# Fitting a Minibinder to a Streptococcal ABC Transporter Subunit

A site built largely from β-strands poses two chemical problems at once. A binder must align its backbone to form hydrogen bonds with the strands, and it must fit its side chains into whatever space that alignment leaves. Here the site belongs to an ABC transporter ATP-binding protein from Streptococcus, and the binder is a 69-residue miniprotein. All structures are models, and the effects on binding are estimates that no experiment has tested.

Target sequence: MVVLGGQDLIGRSYISLSQGEKQLLLIARSLMEKPELLILDEATSGLDLFARERLLDQIGKITQMNQAPTILYVTHHVEEITAAMDHVLLLKEGQIIAQGPKKEIFQKEVMDRFYPQPVELIELGEDRYFIKVEVRSS

Starting binder: MSDETLRRIFPHLSPEAIRELAEFIRRVMEERRRDRRGRRGRILAVLPADPRFRPPPPRIPGVAVVRAQ

Predicted starting complex, target first:
Amino acid sequence: MVVLGGQDLIGRSYISLSQGEKQLLLIARSLMEKPELLILDEATSGLDLFARERLLDQIGKITQMNQAPTILYVTHHVEEITAAMDHVLLLKEGQIIAQGPKKEIFQKEVMDRFYPQPVELIELGEDRYFIKVEVRSS
Amino acid sequence: MSDETLRRIFPHLSPEAIRELAEFIRRVMEERRRDRRGRRGRILAVLPADPRFRPPPPRIPGVAVVRAQ
Repeated sequence: MVVLGGQDLIGRSYISLSQGEKQLLLIARSLMEKPELLILDEATSGLDLFARERLLDQIGKITQMNQAPTILYVTHHVEEITAAMDHVLLLKEGQIIAQGPKKEIFQKEVMDRFYPQPVELIELGEDRYFIKVEVRSS
Repeated sequence: MSDETLRRIFPHLSPEAIRELAEFIRRVMEERRRDRRGRRGRILAVLPADPRFRPPPPRIPGVAVVRAQ
């Protein structure tokens, strides 16, 4: 049971759980309601690097469940967008300024329209990206 | 998926953008049903330019919201 592994922790020692484990339990509890749409809104914020990556891996595995919900993973950190997330929507000033397959969205020209100043888009392997702010905008 | 639900989650999106987002989500859910096994969920990444667009989570049937603690 890939996603419901946190179920075994619920009754034992909630206080002793790490923040990542607590977050996983909250997600698992939400899934028990069989939602059509699950919104993970900055759900990894505050986690250390390893806890974040473990939780992102578990989130990706939700897609393998029977009757898995559609998931909106909301983040302002480009590096959190994993291989499991192949469609991206950019929201700016009340508008969707771009949407589509990840590789079409993560282009310099698109990122320069999205961010308030020019950025360098760095590919960290074929499925992850990082944004570096350029020091000089002119 | 209702426009009102999405408006509560993305309160600064225009009505047109909300409708576009709702349609995109509906389309993704329909494509999932036509999947070879019918078992694949989808994860849509949403990058807001301004992370301060965060109202309290809505309590709406069929929709679950999980945020950082």

The binder's first strand, residues 42 to 48, pairs with target I71 to T75 on one side and H87 to L91 on the other. Its second strand, residues 63 to 67, runs along target L37 to D41, and two helices add further contacts. Each trial makes substitutions in the template, meaning the best binder so far, and is judged against it.

## The strands and their connecting loop

Trial 1 makes P55V in the loop between the binder's strands, where proline has no lasting contact with the target. The predicted grip of the P55V variant tightens, and it becomes the template. Valine rests against target I39 and D41 and forms a backbone hydrogen bond to D41. Binder F53 also gains target V74, although a few other contacts lapse. Proline lacks an amide hydrogen and restricts the backbone, so replacing it probably lets the loop settle against the target.

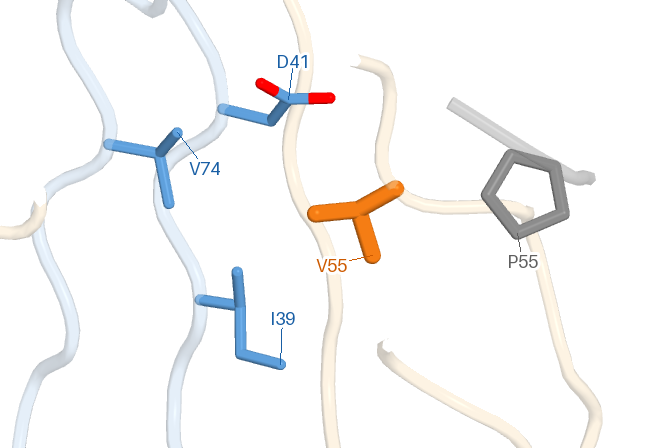
P55V near target I39, D41 and V74, with the old side chain overlaid in gray, the new one in orange and target residues in blue. Dashes in these pictures mark polar contacts in a single prediction; some don't hold up in repeat predictions, and the text doesn't count them.

Trial 2 makes I43Q in the first strand, where isoleucine sits among target I59, T63, I71 and M85. The mutation severely compromises predicted affinity. The variant cannot be placed reliably on the target, so its contacts are unknown. A likely cause is the cost of burying a polar amide in a mostly hydrophobic pocket.

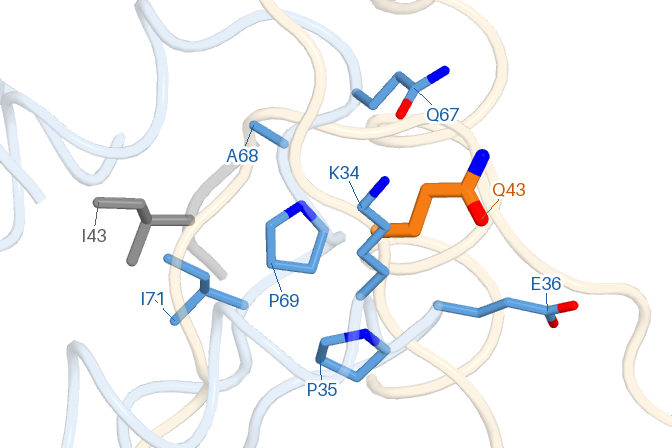
I43Q superimposed on the template's pose, with target K34, P35, E36 and I71.

Trial 3 combines R42M+A49M+V66D. Binder R42 forms a salt bridge with target D86, A49 touches target K92 and F114, and V66 lies against target I27 and L40. The computed call: worse. M42 trades the salt bridge for contact with target T70, M49 extends to target Y115 and P116, and D66 hydrogen-bonds to target S30 but leaves L40. Losing an ion pair and placing a charge beside hydrophobic residues could each outweigh the gains.

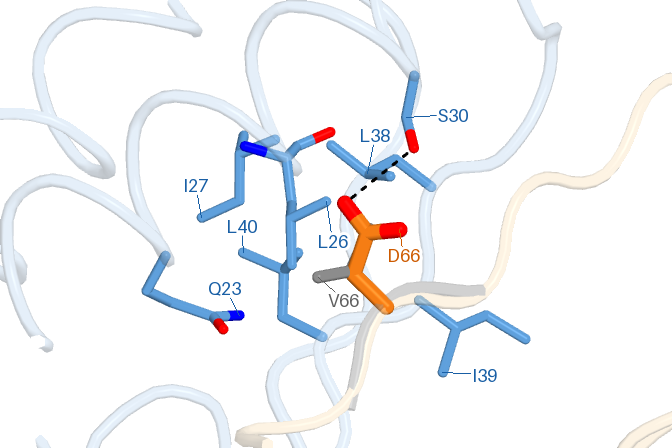
V66D among target L26, I27, S30 and L40.

Trial 4 makes Q69N, shortening the binder's terminal residue, which leans on target L26. The modeled grip neither tightens nor loosens, and the template keeps glutamine. Asparagine finds no regular partner, suggesting that the L26 contact is worth little.

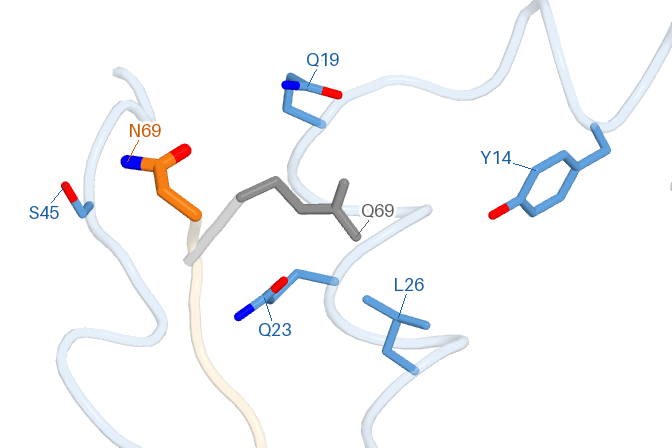
Q69N near target Q19, Q23 and L26.

## Pockets along the first strand

Trial 5 pairs I43Q+V65I. Binder I43 occupies the pocket around target I59 and M85, while V65, in the second strand, touches target I39. The pair sharply compromises predicted affinity, and no dependable bound structure emerges. Since I43Q does the same alone, the result says little about V65I.

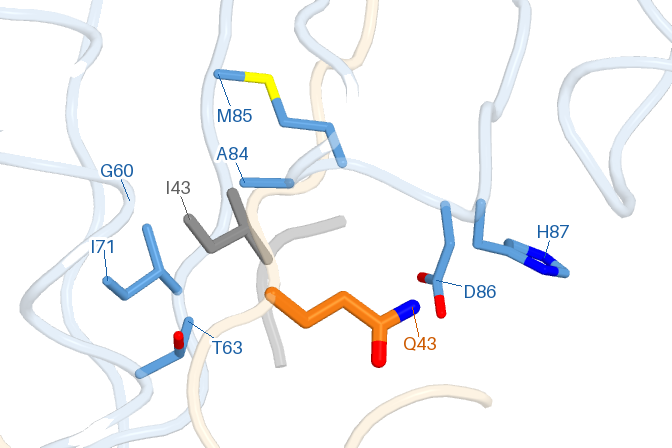
I43Q overlaid on the template's pose, with target T63, I71, A84 and M85.

Trial 6 makes A17L+L47K. A17, in the binder's second helix, touches target Q95 and I96, while L47 nestles among target T75, H76, V78, L90 and F114. The predicted call: far worse. The binding arrangement becomes uncertain. Burying a charged lysine among largely nonpolar neighbors is a plausible cause, but the added bulk at position 17 cannot be excluded.

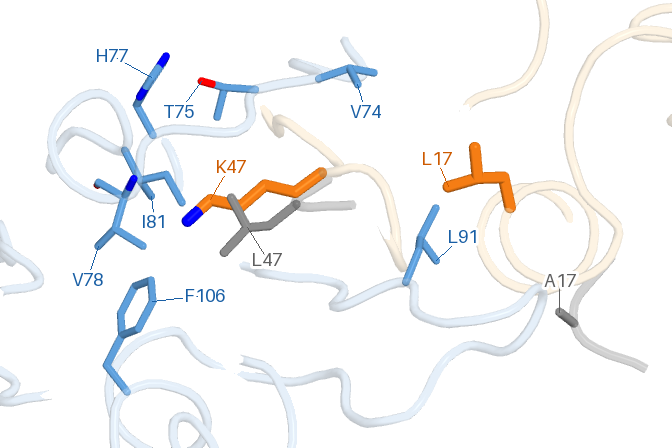
A17L+L47K superimposed on the template's pose, with target T75, V78, I81 and F106.

Trial 7 combines I25S+L47I+P51Y. Binder I25, in the second helix, touches target L72, L47 fills the pocket beside target V78, and loop residue P51 grazes target H76. The predicted grip loosens greatly. S25 loses L72, and Y51 makes a backbone hydrogen bond to H76. I47 preserves the strand pairing but exchanges target T75 and V78 for I81, V88 and F106. Either the lost helix contact or the different branching of isoleucine could be responsible.

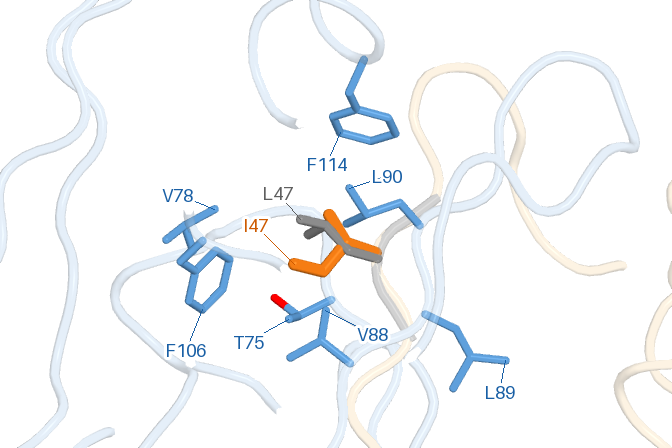
L47I among target T75, V78, V88, L90, F106 and F114.

Trial 8 makes I43Y+L47Q, changing the residues that face target I59 and M85 in one pocket and V78 and F114 in the other. The substitutions heavily compromise expected affinity, leaving no trustworthy model of the complex. Tyrosine may be too large for its pocket and glutamine too polar for the other, though their effects cannot be separated.

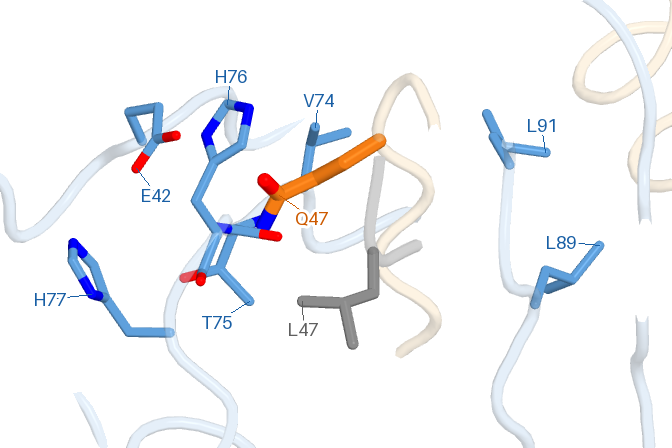
L47Q overlaid on the template's pose, with target V74, T75, H76 and L91.

Trial 9 combines I43H+A49V+A68K. Besides the pocket residue I43, it changes binder A49, beside target K92 and F114, and binder A68, beside target S45. The computed call: far worse. Histidine makes new hydrogen bonds but loses target I59 and M85, and neighboring binder G41 loses its backbone bond to target T63. V49 keeps the same partners, and K68 adds target D41 and E42. Extra polar contacts apparently cannot replace a well-filled hydrophobic pocket.

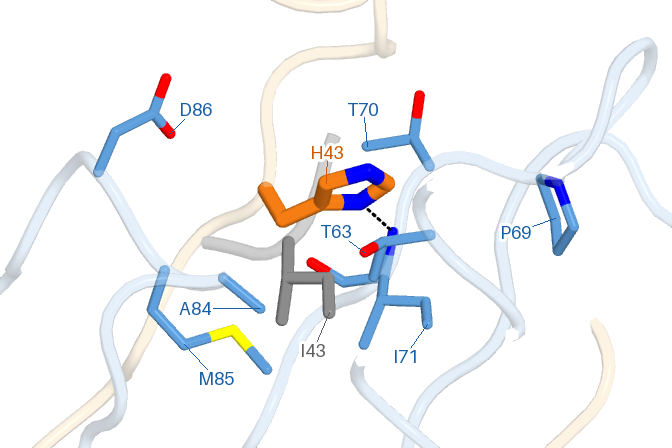
I43H with target T63, T70, I71, M85 and D86.

## The strands and their flanking residues

Trial 10 makes G41N+A64V+Q69W. Binder G41 bonds to the backbone of target T63, A64 in the second strand touches target P35, and Q69 touches target L26. The modeled grip loosens markedly. Yet N41 adds hydrogen bonds to the backbone of target A68 and P69, V64 adds target L38, and W69 moves to target Q19 and K22. Although binder V66 loses target I27, the contacts do not readily explain so large a decline.

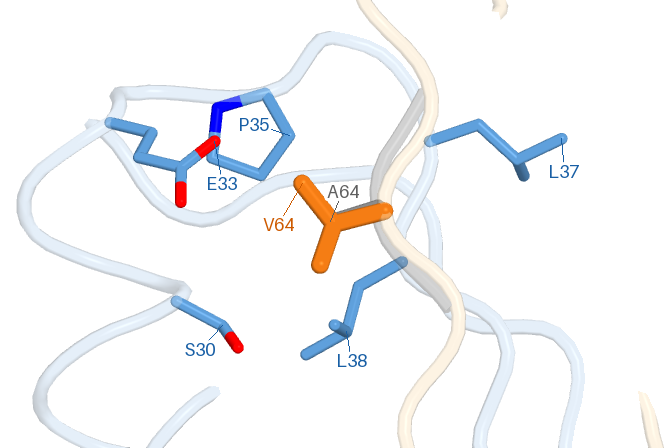
A64V beside target S30, E33, P35 and L38.

Trial 11 makes R67S at the end of the second strand, where arginine lies against target D41 and forms a backbone hydrogen bond to target Q23. The mutation spares predicted affinity without improving it and is not carried forward. Serine keeps the Q23 bond and gives up D41, so the long side chain seems dispensable.

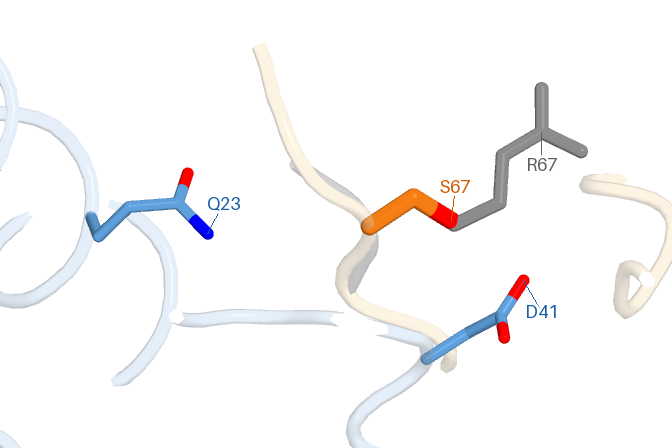
R67S with target Q23 and D41.

Trial 12 makes R40Y+R54H in the loops on either side of the first strand. Binder R40 rests on target T63, and R54 only brushes target D41. The predicted call: worse. Tyrosine merely skims target T63, M65, N66 and A68, while histidine remains marginal at D41. Looser packing or the removal of positive charge may account for the decline.

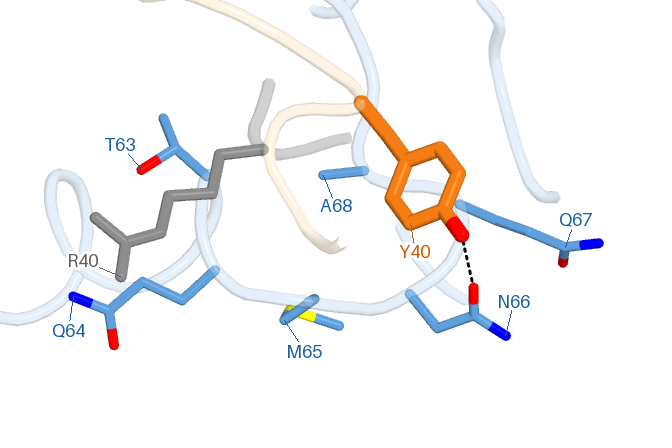
R40Y near target T63, M65, N66 and A68.

Trial 13 pairs I43P+G62E. Binder I43 fills the pocket at target I59 and M85, while G62, just before the second strand, bonds to the backbone of target E36 and L37. The predicted grip loosens drastically, and the binder's position cannot be assigned with confidence. Proline probably both distorts the strand and underfills the pocket, and losing glycine's flexibility may add strain.

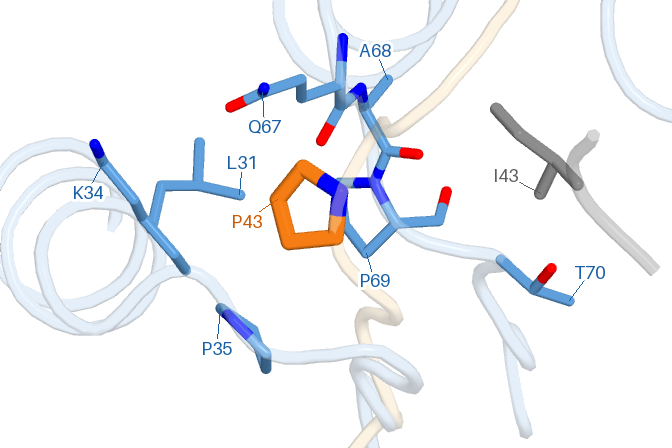
I43P superimposed on the template's pose, with target K34, P35, P69 and T70.

Trial 14 makes A45Y in the middle of the first strand, where alanine faces target I81, M85 and V88. The mutation compromises computed affinity. Tyrosine additionally reaches target Y73, T75 and E80, but binder R42 loses its salt bridge to target D86, and binder I43 loses target I59. The ring appears to make room for itself at its neighbors' expense.

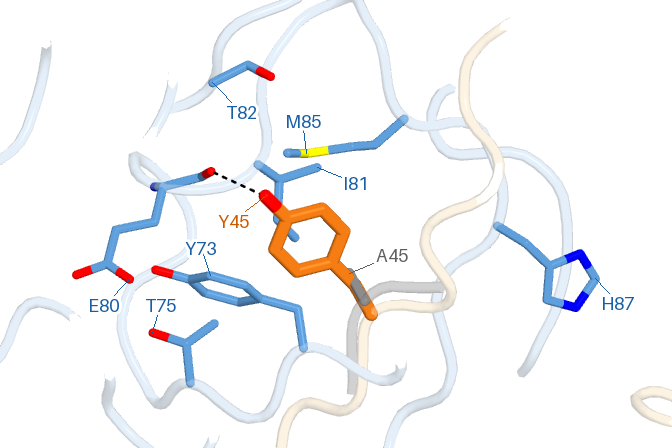
A45Y among target Y73, T75, E80, I81 and M85.

## Helix, loop and strand contacts

Trial 15 combines H12S+F24I+V65I. Binder loop residue H12 grazes target G94, F24 in the second helix lies on target H87, and V65 touches target I39. The computed call: better, and all three substitutions enter the template. S12 remains peripheral, I65 retains I39, and I24 meets target Q99, which loses its hydrogen bond to binder E20. A larger aliphatic group may cover I39 more fully, or the helix may sit more comfortably, but no single substitution can be credited.

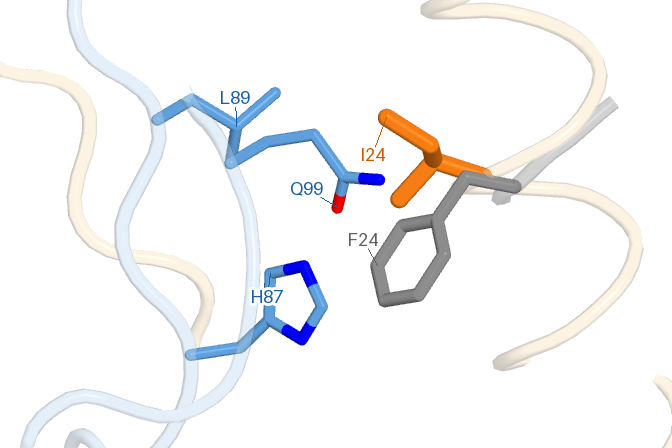
F24I beside target H87, L89 and Q99.

Trial 16 repeats R67S in this template, where the arginine now forms a salt bridge with target D41. The predicted grip neither tightens nor loosens, and arginine stays. Serine preserves the backbone bond to target Q23, while binder R54 takes up a salt bridge with D41, which may offset the loss.

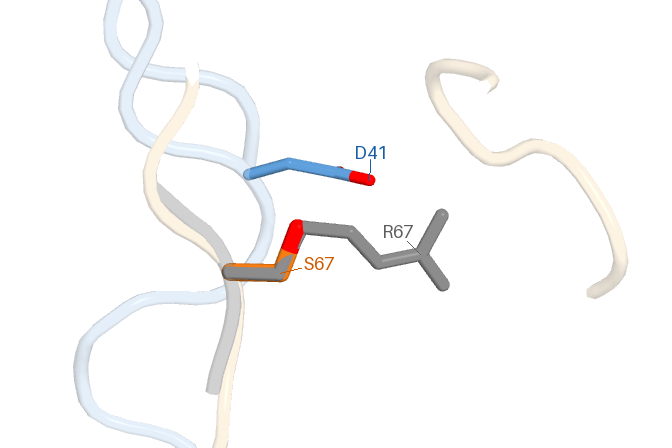
R67S beside target D41.

Trial 17 makes I43V+F53D+A68G. In the template, I43 touches target I59, T63, I71, A84 and M85, F53 covers target V74 and L91, and A68 meets target S45. The combination compromises predicted affinity. Valine retains only I71 and M85, aspartate has no stable partner, and glycine trades S45 for a backbone bond to target E42. Binder V55 also loses target I39 and its hydrogen bond to D41. Reduced hydrophobic contact in both pocket and loop is the likely cost.

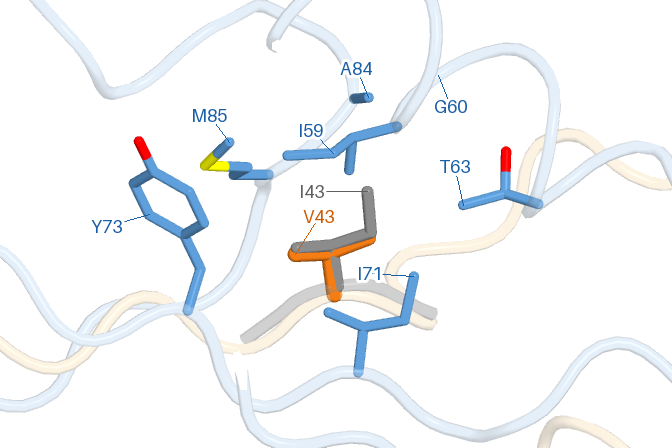
I43V among target I59, T63, I71, A84 and M85.

Trial 18 pairs P58V+A64Q. Binder P58 lies in the connecting loop with no persistent target contact, while A64 touches target P35 and pairs with the backbone of L37 and I39. The predicted call: better, and both substitutions are kept. Glutamine preserves those contacts, reaches target S30 and E33, and hydrogen-bonds to S30. Its long polar side chain plausibly suits this polar rim. V58 still makes no lasting contact, although it could help by reshaping the loop.

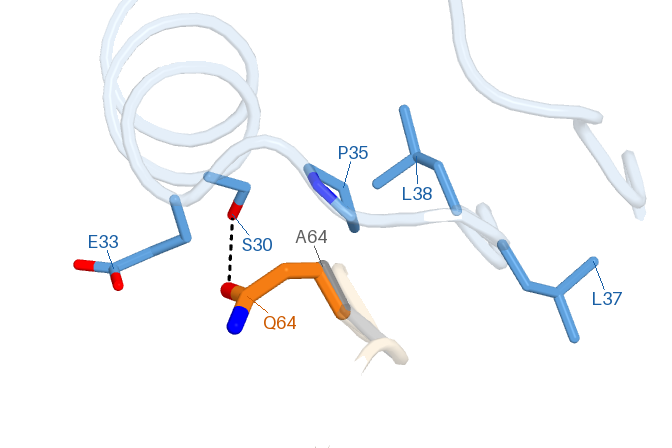
A64Q with target S30, E33 and P35.

## The whole interface

The best design carries H12S+F24I+P55V+P58V+A64Q+V65I. It is predicted to bind far better than the starting binder, and its interface is modeled with confidence.

Final binder: MSDETLRRIFPSLSPEAIRELAEIIRRVMEERRRDRRGRRGRILAVLPADPRFRVPPVRIPGVQIVRAQ

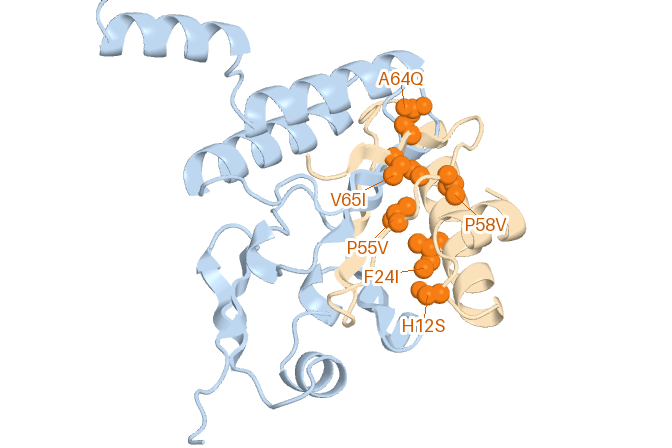
The final complex, with the target in pale blue, the binder in pale orange and side chains that differ from the start as orange spheres.

The predictions favor a binder that pairs both strands with the target backbone and matches side-chain size to each hydrophobic pocket. On the first strand, they favor isoleucine at 43, a small residue such as alanine at 45, and leucine at 47. Single substitutions support the choices at 43 and 45, whereas the case for 47 rests on combined changes. Binder R42, F53 and V66 also appear worth preserving, with the same caution.

Around this core, the models favor valine over proline at binder position 55, beside target I39 and D41. Aliphatic residues at 24 and 65 and a glutamine at 64 that reaches target S30 belong to favorable combinations, while positions 67 and 69 tolerate the smaller polar residues tried. The changes to avoid are polar or charged groups in the hydrophobic pockets, proline at 43, and bulky rings that gain contacts by displacing their neighbors.